Engineer: The target is the mitochondrial 10 kDa heat shock protein: MAGQAFRKFLPLFDRVLVERSAAETVTKGGIMLPEKSQGKVLQAKVVAVGSGSKGKGGEIQPVSVKVGDKVLLPEYGGTKVVLDDKDYFLFRDGDILGKYVD

The starting design is a 92-residue minibinder: SEKLKREVEEFIRMAREFLEQIVYNMYKESSGFLRRLVVKYLNEFEEDLLRQYRNLFSKKEFEKMKREAKKELAEIREEMFELIREVAEANQ

How does it sit on the target?

Analyst: All structures and binding effects here are computed by a model, not measured. The binder presents its first two helices. On helix 1, Phe11, Met14, Phe18 and Ile22 cover a nonpolar patch formed by target Phe9, Leu12, Phe13, Val81 and Leu90, while binder Asn25 and Met26 lie against the target strand carrying Val81 and Leu83. On helix 2, Tyr41 and Phe45 add aromatic packing, Glu44 and Asp48 pair with target Arg15, and binder Gln52, Tyr53 and Leu56 gather around target Lys54.

Engineer: With that as the baseline, what does F11Q/N25S do?

Analyst: Predicted binding is much weaker. In the baseline, binder Phe11 rests on target Phe13 and binder Asn25 on target Leu83, but the variant cannot be placed reliably. Glutamine is probably a poor substitute for ring-to-ring packing, though either replacement could be responsible.

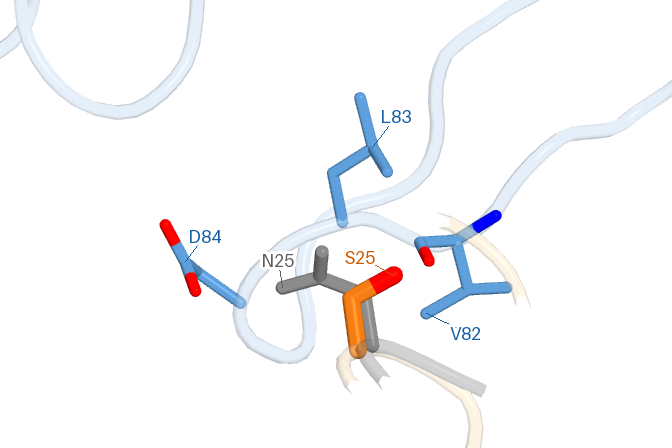
N25S overlaid on the baseline pose near target Val82, Leu83 and Asp84, with the old side chain gray, the new one orange and target residues blue. Dashes in these pictures mark polar contacts in a single prediction; the description keeps to bonds found in a majority of the models.

Engineer: And N25G/M26H/F45D?

Analyst: Predicted affinity falls sharply, and no dependable pose emerges. The original side chains meet target Leu83, Val81 and Leu12, respectively. Burying a charged aspartate against leucine is a plausible cost, but this step cannot separate the replacements.

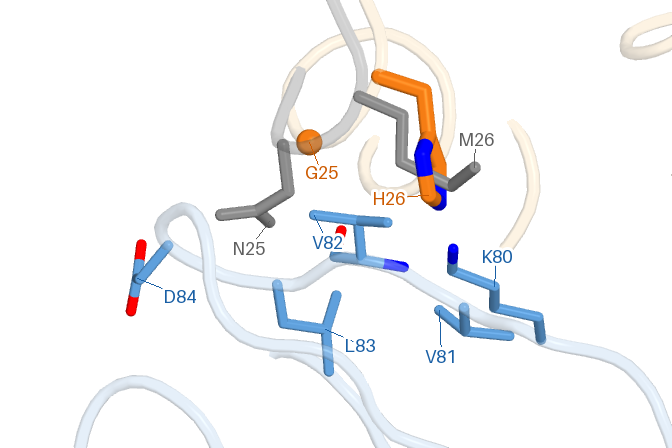
N25G and M26H overlaid on the baseline pose beside target Lys80 through Asp84.

Engineer: What about F18V/M26H, both on helix 1?

Analyst: Predicted binding is reduced. Binder Phe18 reaches target Phe9 and Leu90, and binder Met26 covers target Val81. A smaller valine and a more polar histidine might fit these surfaces less well, although the variant's placement is too uncertain to tell.

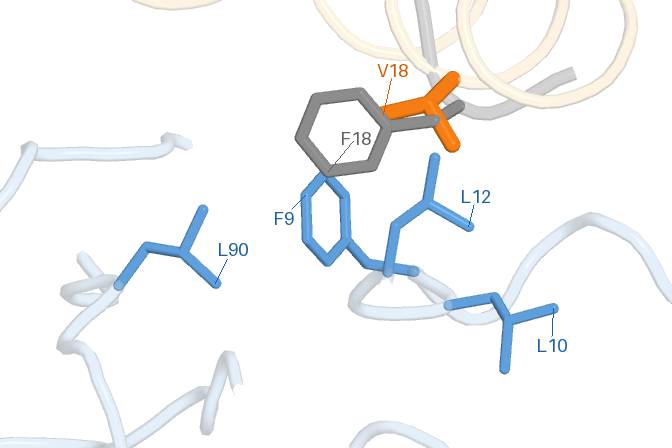
F18V with target Phe9, Leu10, Leu12 and Leu90.

Engineer: How does F45L/L49I on helix 2 fare?

Analyst: It is predicted to be tolerated, with binding about unchanged. Binder Leu45 keeps the contact with target Leu12 and adds Phe13, which binder Ile49 now also reaches. Elsewhere, contacts are traded: binder Glu29 gains a salt bridge to target Lys80, for example, while binder Lys28 loses its bridge to target Asp85. Another nonpolar side chain seems able to serve at position 45, but the starting design remains the baseline.

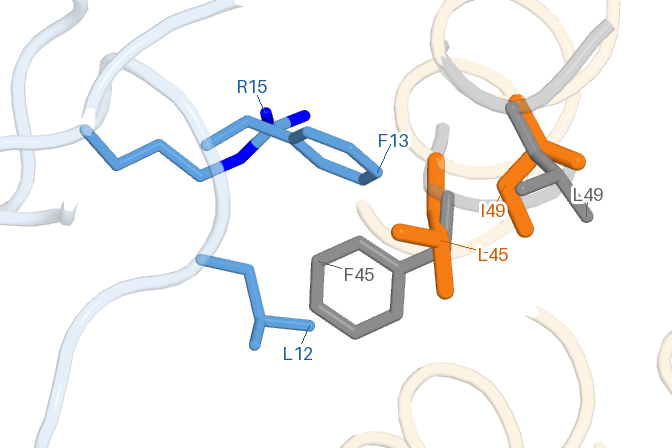
F45L and L49I with target Leu12, Phe13 and Arg15.

Engineer: What happens with F18V/M26H/Y41L?

Analyst: Predicted binding is improved, and this becomes the baseline. Binder Val18 keeps target Phe9 and exchanges Leu90 for Leu12. Binder His26 lies against target Val81 and Val82 and hydrogen-bonds to the Val82 backbone, which methionine's side chain does not do. Binder Leu41 makes no lasting contact, giving up tyrosine's hydrogen bond to target Thr79 and its packing against Thr79 and Leu90.

Only Y41L separates this from F18V/M26H, so it makes the difference in that background. Perhaps removing the bulky ring lets the other replacements settle against the target.

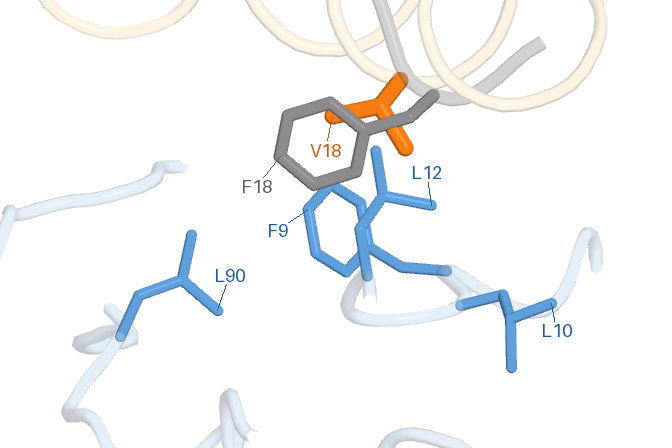
F18V among target Phe9, Leu10, Leu12 and Leu90.

Engineer: From that baseline, what does N25G/F45D/N55H give?

Analyst: Much weaker predicted binding, with no trustworthy pose. In the baseline, binder Asn25 touches target Leu83 and hydrogen-bonds to the Asp84 backbone, binder Phe45 lies across target Leu12 and Arg15, and binder Asn55 has no stable partner. Aspartate might seem suited to the arginine, but it probably cannot replace the ring's nonpolar cover.

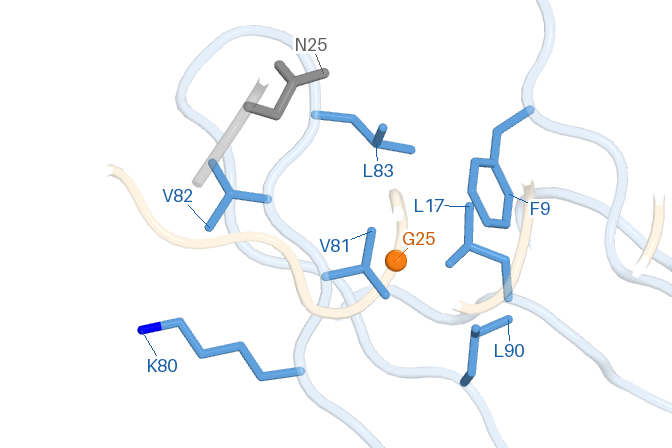
N25G overlaid on the baseline pose, with target residues including Val81, Val82 and Leu83.

Engineer: How about D48E/Q52K on helix 2?

Analyst: The pair is predicted to be highly damaging. Binder Asp48 rests on target Phe13 and forms salt bridges with Arg15 and Arg92. Binder Gln52 meets target Phe13 and Ser53 and hydrogen-bonds to the Lys54 backbone. The variant has no reliable placement. Glutamate may be too long despite keeping the charge, or lysine may be repelled by this basic region.

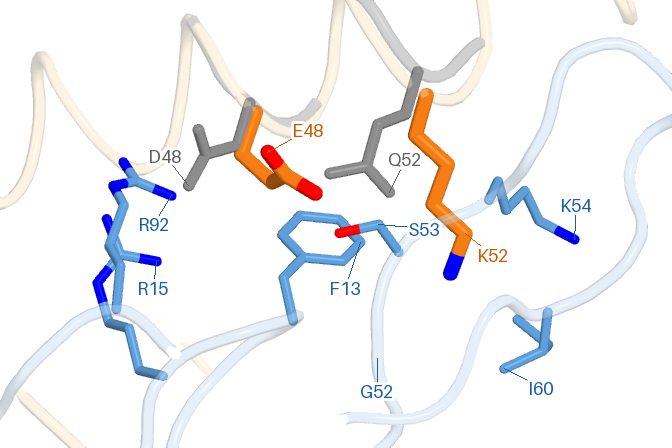
D48E and Q52K overlaid on the baseline pose near target Phe13, Arg15, Ser53, Lys54 and Arg92.

Engineer: What does E7D/F45D/N55H do?

Analyst: Predicted affinity falls steeply, leaving the pose unresolved. Binder Glu7, on helix 1, pairs with target Lys54, and a shorter aspartate may not reach. F45D again puts charge where a ring covers target Leu12, which looks likelier to matter than the replacement at noncontacting binder position 55.

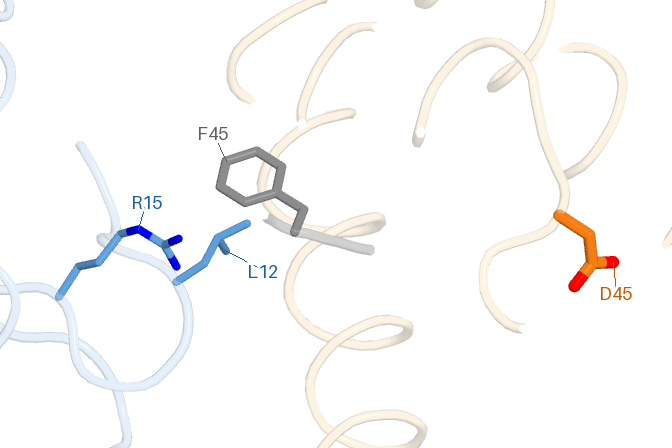
F45D overlaid on the baseline pose beside target Leu12 and Arg15.

Engineer: And Y24E/F45D/L49F?

Analyst: Predicted binding is greatly reduced, with no credible docking arrangement. Binder Tyr24 has no persistent target contact, and binder Leu49 only grazes target Phe13. Suspicion again falls on losing binder Phe45, and a ring added one turn along the helix does not rescue this combination.

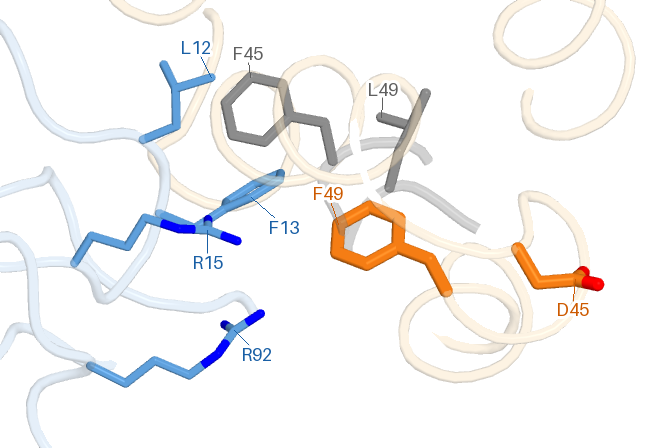
F45D and L49F overlaid on the baseline pose with target Leu12, Phe13, Arg15 and Arg92.

Engineer: What comes of N25V/Y27D/L56Y?

Analyst: Predicted binding is far weaker, and the new contacts cannot be trusted. Valine cannot make binder Asn25's side-chain hydrogen bond to target Asp84. Binder Tyr27, in the loop, brushes target Asp85, so an aspartate there could be repelled. Binder Leu56 fits against target Lys54 and Gly58, where tyrosine needs more room. Any of these may contribute.

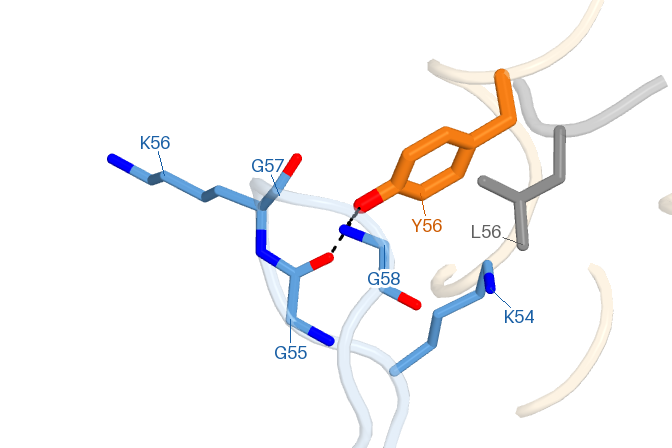
L56Y beside target Lys54 through Gly58.

Engineer: What about F45Q/D48Y?

Analyst: That step is predicted to be severely damaging, and it yields no convincing pose. Glutamine offers target Leu12 less nonpolar surface than binder Phe45 does, and tyrosine lacks the charge that links binder Asp48 to target Arg15 and Arg92. Packing and charge pairing probably suffer together.

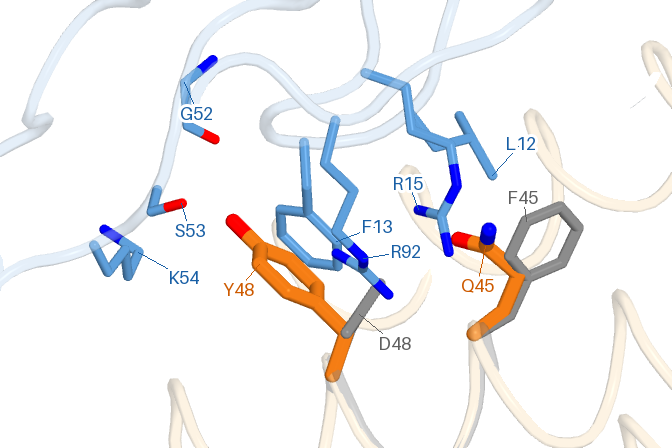
D48Y and F45Q overlaid on the baseline pose near target Leu12, Phe13, Arg15 and Arg92.

Engineer: How does N25D/Y53W compare?

Analyst: Predicted affinity falls a long way, and the binder's position becomes uncertain. Unlike binder Asn25, aspartate cannot donate a hydrogen bond to the backbone of target Asp84, and it brings negative charge to an acidic stretch. Binder Tyr53 leans on target Lys54, where the larger tryptophan may fit poorly.

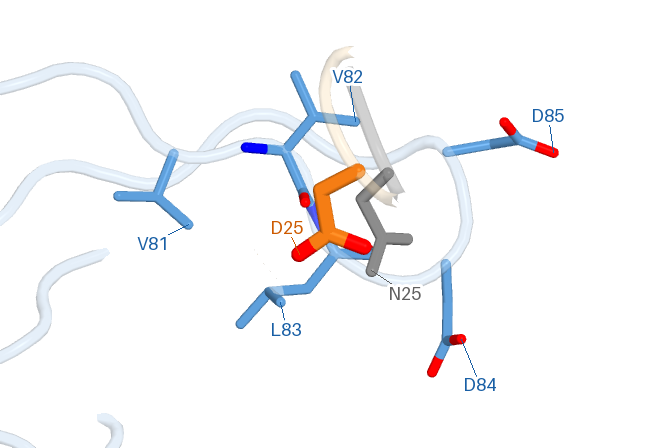
N25D overlaid on the baseline pose beside target Val81 through Asp85.

Engineer: What does N25G/F33E do?

Analyst: Predicted binding is much stronger, making this the new baseline. Binder Gly25 only skims target Val82, giving up asparagine's contacts with Leu83 and Asp84. Binder position 33, on helix 2, has no regular target contact before or after. The contacts do not explain the gain, and neither replacement can take sole credit. The earlier steps containing N25G also carry F45D, which may account for their losses.

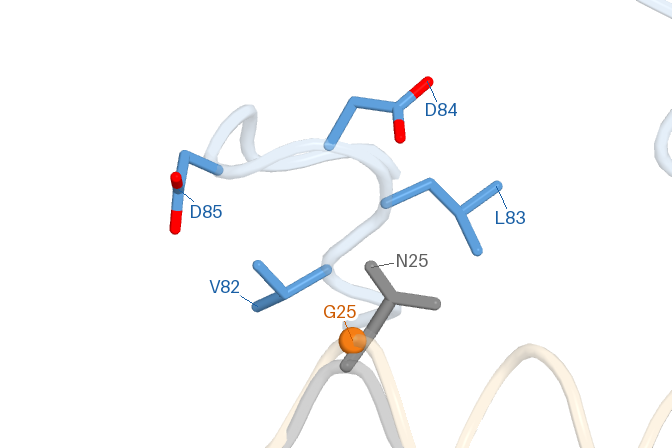
N25G with target Val82, Leu83, Asp84 and Asp85.

Engineer: From there, what about Y27H/L37T?

Analyst: Predicted binding is sharply reduced. In this baseline, binder Tyr27 lies against target Asp85 and hydrogen-bonds to it, whereas His27 holds no contact. Binder position 37, on helix 2, stays at the fringe of target Thr79 and Lys80. New contacts from binder Lys40 and Leu41 around target Thr79 do not compensate. Losing tyrosine's reach is the likelier cause, though it is not isolated.

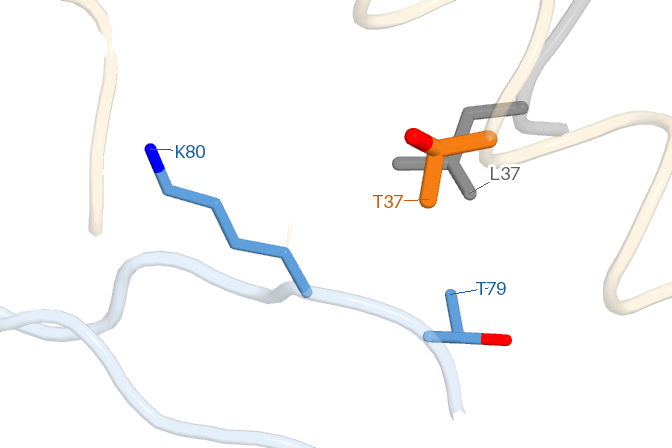
L37T beside target Thr79 and Lys80.

Engineer: And H26N/K64E/L73A?

Analyst: Predicted affinity falls. Binder Asn26 keeps the hydrogen bond and packing with target Val82 but loses Val81, suggesting that histidine's ring matters too. Binder Glu7's salt bridge to target Lys54 and binder Tyr27's packing against target Asp85 also go, despite added packing at target Phe13 and Thr79. Binder positions 64 and 73, on helix 3, make no sustained target contact but could act through the fold.

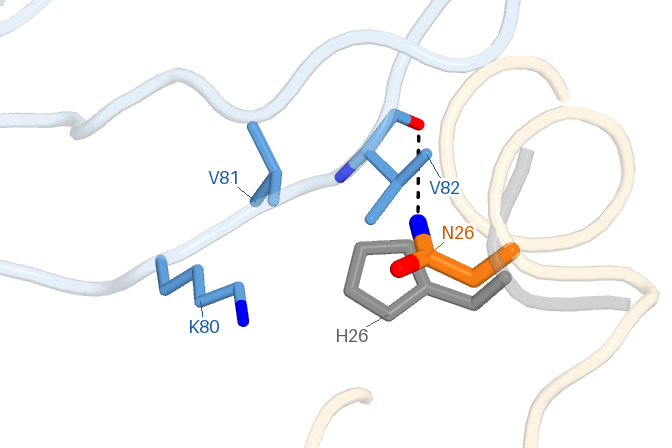
H26N with target Lys80, Val81 and Val82.

Engineer: What does F45Q/L56Y give?

Analyst: Predicted binding is weaker. Binder Gln45 still meets target Leu12 but no longer Arg15. Binder Tyr56 keeps the contacts with target Lys54 and Gly58 and adds a hydrogen bond to the Gly55 backbone. Tyrosine therefore seems to have room, which points tentatively to the missing ring at position 45.

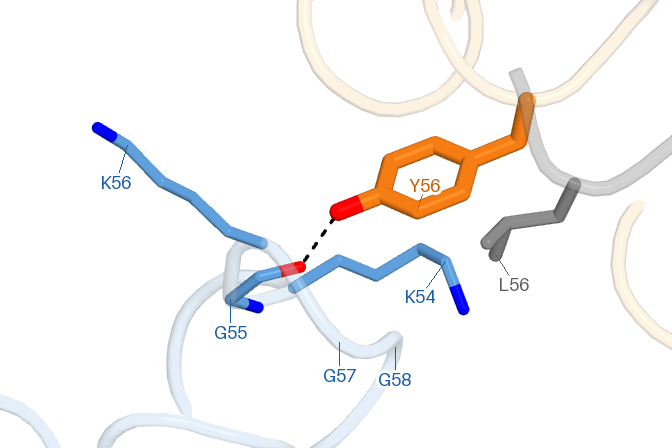
L56Y with target Lys54, Gly55 and Gly58.

Engineer: Which design comes out best overall?

Analyst: The one carrying F18V/N25G/M26H/F33E/Y41L, whose predicted binding is much stronger than the starting design's: SEKLKREVEEFIRMAREVLEQIVYGHYKESSGELRRLVVKLLNEFEEDLLRQYRNLFSKKEFEKMKREAKKELAEIREEMFELIREVAEANQ

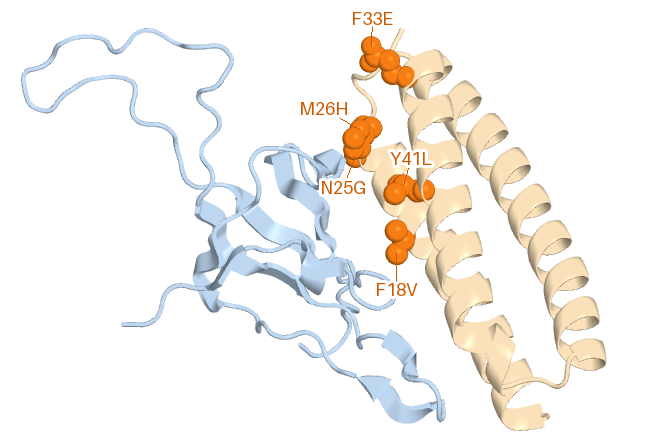
The whole final complex, with the target pale blue, the binder pale orange and side chains that differ from the start as orange spheres.

Engineer: So what does this target want from a binder?

Analyst: The predictions favor nonpolar cover over target Phe9, Leu12 and Phe13, supplied by binder Phe11, Met14, Val18, Ile22 and Phe45. Leucine at position 45 is tolerated alongside L49I, whereas every variant with aspartate or glutamine there fares worse.

Around that core, they favor well-matched polar contacts: binder Glu44 and Asp48 facing target Arg15, with Asp48 also reaching target Arg92, and binder Glu7, Gln52, Tyr53 and Leu56 surrounding target Lys54. At the other end, binder His26 combines packing with a hydrogen bond to the target Val82 backbone, and binder Tyr27 reaches target Asp85. On the binder, leucine is preferred to tyrosine at 41 when Val18 and His26 are present, and Gly25 with Glu33 is favored as a pair.

Because the replacements come in groups, the warnings are inferences: avoid polar side chains at binder positions 11 and 45, changes to the Asp48 and Gln52 pair, and shorter side chains in place of His26 or Tyr27.